Designing a minibinder for ribosomal protein eL18

The target is the archaeal large ribosomal subunit protein eL18.

Target sequence: MKRIRKTDPSLVILIEDLKRESRDGGTAIWRDIARRLEKPKRNWAEVNISRLERYADDGDTIIVPGKVLGAGNLSKKLTVAAYRFSESAREMIEKAGGRNLTIEELVEENPSGSGVRIMR

Starting binder sequence: SRERERRRKERIMREVERLFRELKRIYRKYPGRPYIRRIFRSAEKDYREMRAKGLRGVKWYLYLFERLVKLAEEELQ

Co-folded model of the target and the binder:
């Protein structure tokens, strides 16, 4: 996967940071997210708002190792971390009373990853 | 306080903007260097994401842009 990491310097920096956080905290979840992001982008998660509405529980903290897209409607109050959000997805999460986080912001708030659900 | 925290985040935002301008300056000076171009294109995407979030996550973007500048400087050694 070196080719993908060479072509996206910001992604390389994020992956390195997640691995460091996993080592420093002794937590497997951040290493798991890092490993998923090392895969070709075609294999990354793309999660629509409709899937969050269907499968997440109100009040959940969700991490998406990929992108959150704005198709659907959201009524649940969620904390969502992702590599990227479409603008509409970001707006819908906020309108429902939730929060949009970078992956690193989630790590900073919840280093142990307790209660964090991975959604693909 | 919340107002003090907001002002701190605004100062961080301005520093990220300065770092983005530095990356743009480097790209303009070395447009034929493929890795410099990749760094700048990555920074453009990150900058747009940061602006879409307002003041949320600016500490991450500061760290990220500092690392991107370092990569650009290392490429030019």
């Amino acid at each position: 996967m070196k080719r993908i990491r060479k072509t996206d310097p910001s992604l390389v920096i994020l992956i390195e940071d997640l691995k460091r956080e996993s080592r420093d905290g002794g937590t497997a979840i951040w290493r798991d997210i890092a490993r998923r992001l090392e895969k070709p982008k075609r294999n990354w998660a793309e999660v629509n708002i409709s899937r969050l509405e269907r499968y997440a529980d109100d009040g959940d903290t969700i991490i998406v190792p990929g992108k959150v897209l704005g198709a659907g409607n959201l009524s649940k109050k969620l904390t969502v971390a992702a590599y990227r959000f479409s603008e509409s997805a970001r707006e819908m999460i906020e309108k429902a009373g939730g929060r949009n986080l970078t992956i690193e912001e989630l790590v900073e708030e919840n280093p142990s990853g307790s209660g964090v659900r991975i959604m693909r | 306080s919340r107002e003090r925290e907001r002002r701190r985040k605004e100062r961080i935002m301005r520093e990220v903007e300065r770092l983005f301008r530095e990356l743009k300056r480097i790209y303009r000076k070395y447009p034929g260097r493929p890795y410099i171009r990749r760094i700048f294109r990555s920074a453009e995407k990150d900058y747009r994401e940061m602006r879409a979030k307002g003041l949320r996550g600016v500490k991450w973007y500061l760290y990220l842009f500092e690392r991107l500048v370092k990569l650009a400087e290392e490429e030019l050694q």

All structures and binding effects described here come from computation, not measurement.

The first round makes the replacement R38Q in the binder's second helix, where arginine rests against target T7 and P9. Against the starting design, the variant is predicted to bind better, and it is kept. Glutamine still touches P9 and hydrogen-bonds to the backbone of target R5 and T7, suggesting that a shorter amide suits this loop.

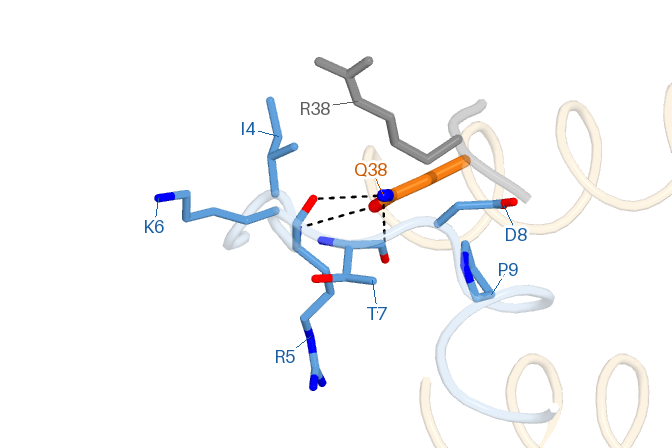
R38Q beside target I4 to P9, with the old side chain gray, the new one orange and target residues blue. These views use one predicted model apiece and draw its polar contacts as dashes; the description keeps to bonds found in a majority of the models.

Round two tries K53R, where lysine only grazes target T102. Predicted binding goes up, and the replacement is carried forward. Arginine hydrogen-bonds to target N100, lies against L101 and T102, and forms a salt bridge with E105. Its broad guanidinium group can serve several partners, which probably outweighs repulsion from nearby target R90.

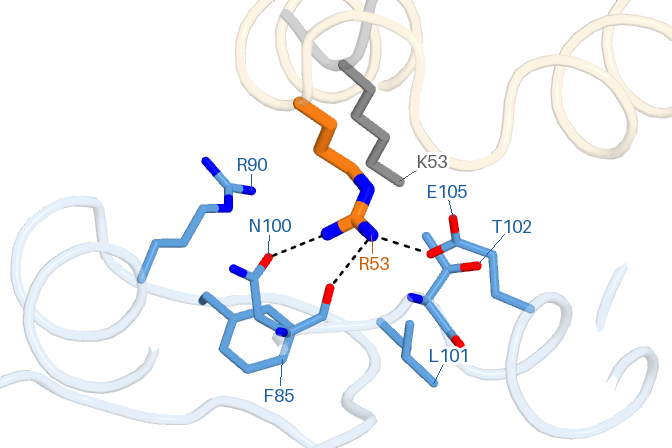
K53R with target R90, N100, L101, T102 and E105.

Round three combines E49Q, R53V and R67L. Binder E49 pairs with target R90, R53 holds the N100 strand, and R67 touches target I13 and pairs with E16. Computed affinity is far lower than that of the best design so far, which stands. No reliable bound arrangement emerges; losing three salt bridges together may be responsible.

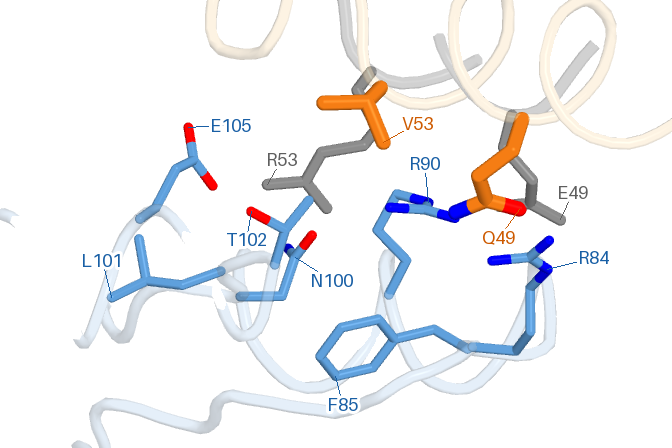
R53V and E49Q near target R90, N100, T102 and E105.

Round four makes Y35Q, S42M, R53K and L68Y. Binder Y35 touches target R5 and P9, S42 hydrogen-bonds to target D8 and S10, R53 engages target N100 and E105, and L68 meets target P9 and I13. Versus the best design so far, the prediction is far worse, and the set is dropped. The binder cannot be placed with confidence. Methionine cannot reproduce serine's hydroxyl bonds, but any of the four could contribute.

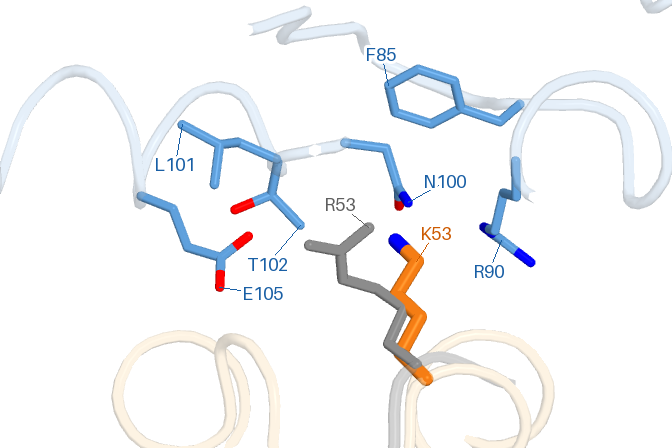
R53K laid onto the earlier design's pose, near target N100, T102 and E105.

Round five tests E49N, R53Q, R56E and R67Q, whose old side chains pair with target R90, E105, E94 and E16, respectively. Modelled binding falls steeply, so none is kept. The docking is uncertain, plausibly because three charges vanish and a fourth is reversed beside a target glutamate.

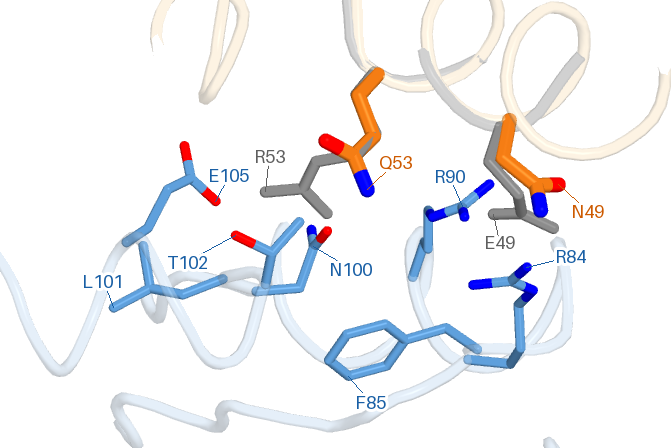
R53Q and E49N near target R90, N100 and E105.

Round six makes R67Y alone, replacing the arginine that meets target I13 and E16. Expected affinity is far below that of the best design so far, and arginine stays. There is no dependable complex to inspect, though a rigid aromatic ring may fit poorly where a flexible chain lay.

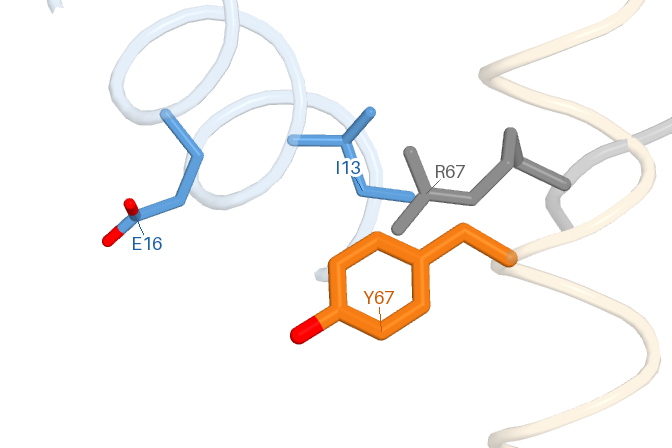
R67Y with target I13 and E16.

Round seven combines I39V, G57A, Y61K and R67Q. Binder I39 touches target P9, the G57 backbone bonds to target E105, Y61 brushes target T102, and R67 meets target I13 and E16. The variant is predicted to outperform the best design so far, and all four are adopted. A57 rests on target E105 and E108, while the backbones of binder V58 and K59 gain hydrogen bonds to E108. V39 and Q67 retain the nonpolar contacts, and K61 has no steady partner. Better seating of the start of the third helix may explain the gain, which no single replacement can claim. The salt bridge to target E16 appears dispensable.

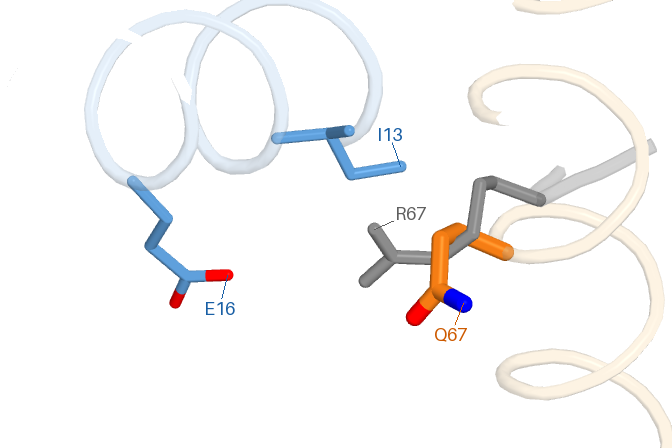
R67Q with target I13 and E16.

Round eight tries R33M, Y63W, L64Y and L68H. Binder R33 sits in a loop without a steady partner; the other three all touch target I13. Predicted binding drops sharply, and the set is discarded. W63 and Y64 reach target D17, but the binder shifts, and its Q38 and S42 lose hydrogen bonds to target R5, D8 and S10. The larger rings may lever the second helix out of position.

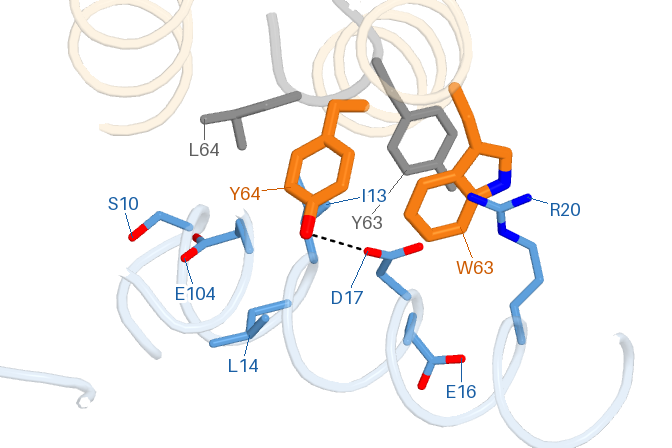
Y63W and L64Y among target I13, E16, D17, R20 and E104.

Round nine makes W60R. The tryptophan covers target I13, L14, D17 and E104, and hydrogen-bonds to E104. Computed affinity is lower than that of the best design so far, so tryptophan remains. Arginine forms salt bridges with target D17 and E21 but leaves I13 and L14. In this background, the new charge pairs apparently do not repay the lost packing.

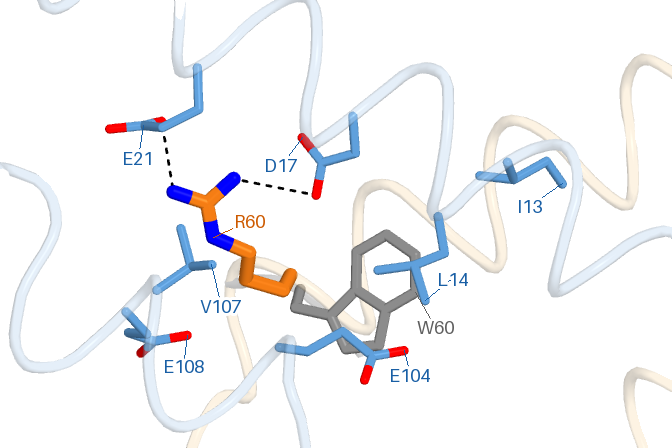
W60R with target I13, L14, D17, E21 and E104.

Round ten tests Q38R, replacing the glutamine that touches target R5 and P9. Against the best design so far, this reversal is predicted to be worse, and glutamine stays. Arginine returns to target T7 and P9 without the hydrogen bond to the R5 backbone, supporting the reading of round one.

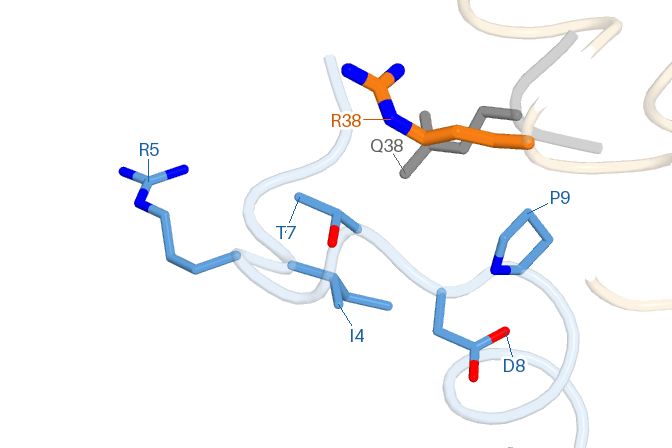
Q38R beside target R5, T7 and P9.

Round eleven combines A57K, K59M, L71K and E75D. Binder A57 touches target E105 and E108, K59 engages E108, L71 meets target I13, and E75 has no lasting contact. Modelled binding goes down greatly, and nothing is kept. K57 and K71 still touch target E105 and I13, respectively, but binder positions 58 to 60 all lose their backbone bonds to E108. Disruption of this cluster is a likely cause.

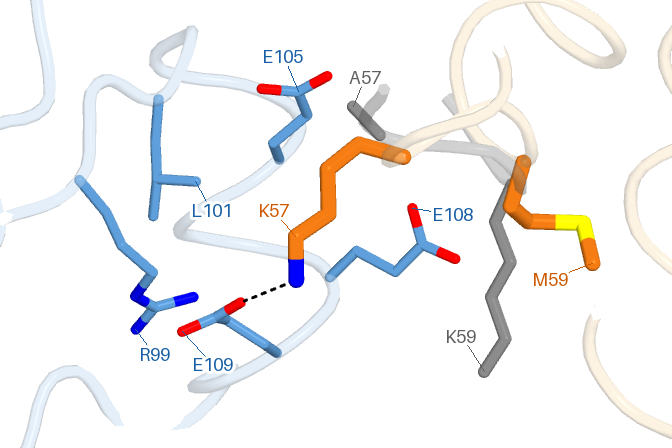
A57K and K59M near target E105 and E108, with the old binder laid onto the new pose.

Round twelve makes G32D, D46N and W60R. Binder G32 has no steady contact, D46 lies near the like-charged target E104, and W60 covers target I13, L14, D17 and E104. Predicted affinity is higher than that of the best design so far, and all three go forward. N46 hydrogen-bonds to target S10, R60 pairs with target D17 and E21, and D32 finds no partner. Binder K9 and K45 gain salt bridges to target E108 and D8. Since W60R alone was unfavorable, its companions seem to make the difference, perhaps by relieving repulsion at position 46.

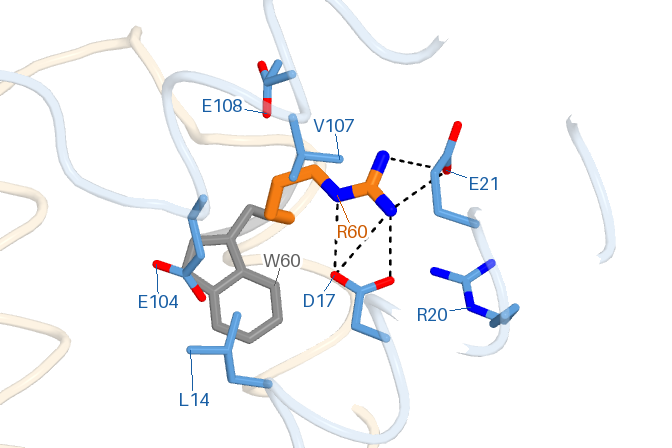
W60R with target D17, R20, E21, E104 and E108.

Round thirteen tries P34S, N46G, R53G and L71V. Binder P34 touches target I4, N46 bonds to target S10, R53 holds target N100 and E105, and L71 skims target P9 and I13. The prediction is far worse than for the best design so far, which is retained. No trustworthy placement results. The two glycines remove bonding side chains and may also weaken the second helix.

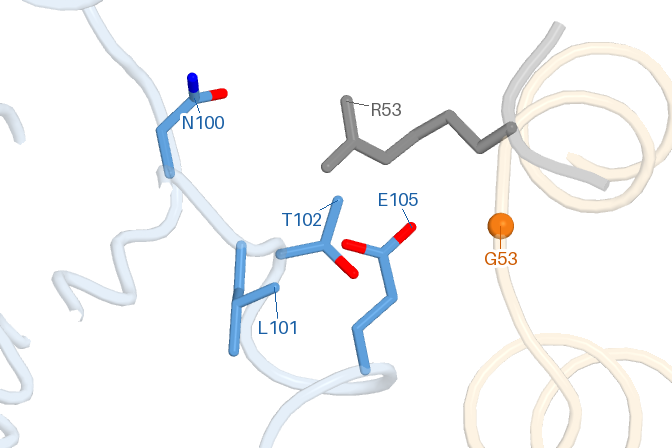
R53G laid onto the earlier design's pose, beside target N100, L101, T102 and E105.

Round fourteen makes V58S, where the valine's backbone bonds to target E108. Expected binding falls a long way, and valine stays. Serine also hydrogen-bonds to E108, while binder K9 and K45 lose their salt bridges. The local contacts do not readily explain so large an effect.

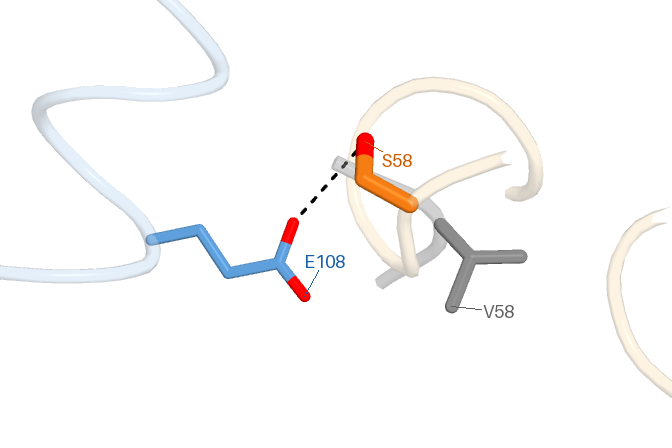
V58S with target E108.

Round fifteen tests R60K, where arginine pairs with target D17 and E21. Computed affinity is about the same as that of the best design so far, so arginine is retained. Lysine makes both salt bridges, suggesting that either long, positive side chain serves here.

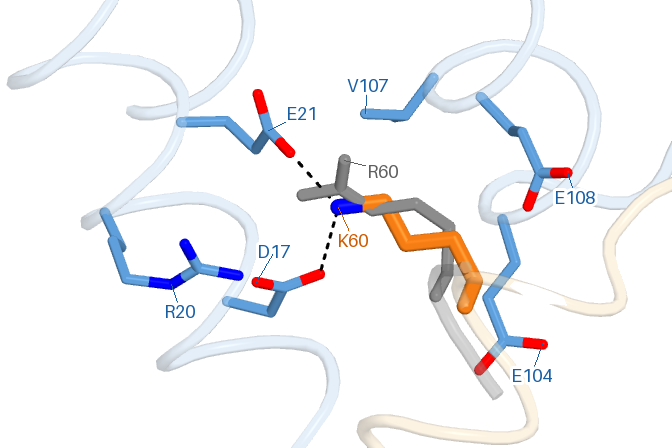
R60K with target D17, R20, E21 and E108.

Round sixteen makes S42A, at the serine that hydrogen-bonds to target D8 and S10 and touches P9. Compared with the best design so far, predicted binding is far worse, and serine stays. Alanine scarcely reaches target P9 and S10, and the binder shifts. Only a hydroxyl is removed, so its bonds probably hold the helix in register.

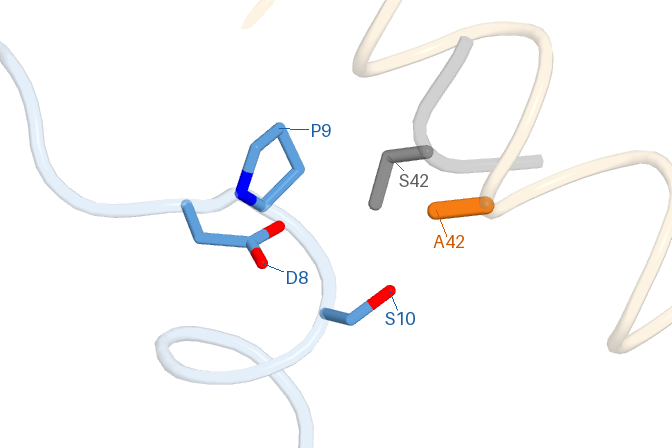
S42A with target D8, P9 and S10.

The best design overall is that of round twelve, carrying G32D, R38Q, I39V, D46N, K53R, G57A, W60R, Y61K and R67Q. It is predicted to bind far better than the start, with a confidently modelled interface.

Final binder sequence: SRERERRRKERIMREVERLFRELKRIYRKYPDRPYIRQVFRSAEKNYREMRARGLRAVKRKLYLFEQLVKLAEEELQ

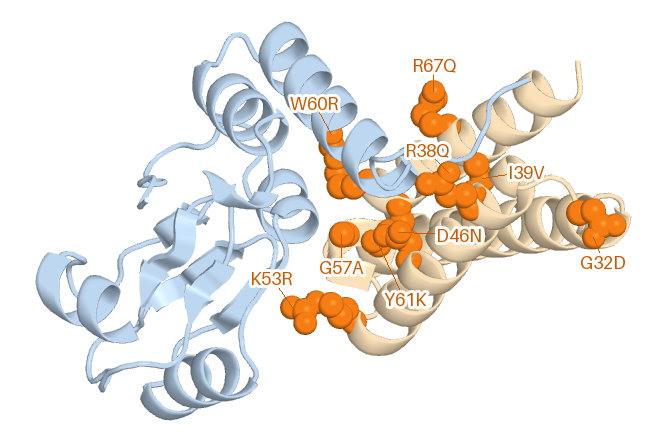
The final complex, with the target pale blue, the binder pale orange and side chains that differ from the start as orange spheres.

The predictions favor precise polar contacts along the binder's second helix: glutamine at 38 for the target's R5 backbone, serine at 42 for target D8 and S10, and arginine at 53 for target N100 and E105. On the third helix, they favor valine at 58, with the backbone of 58 to 60 bonded to target E108. Arginine or lysine at 60 suits target D17 and E21, though arginine comes out ahead of tryptophan only alongside binder D32 and N46. Combined replacements give less direct support to a neutral amide at 46, alanine at 57, and leucines at 64 and 68 with glutamine at 67 around target I13. The predictions disfavor crowding that patch with more rings, removing the hydroxyl at 42, or disturbing the start of the third helix.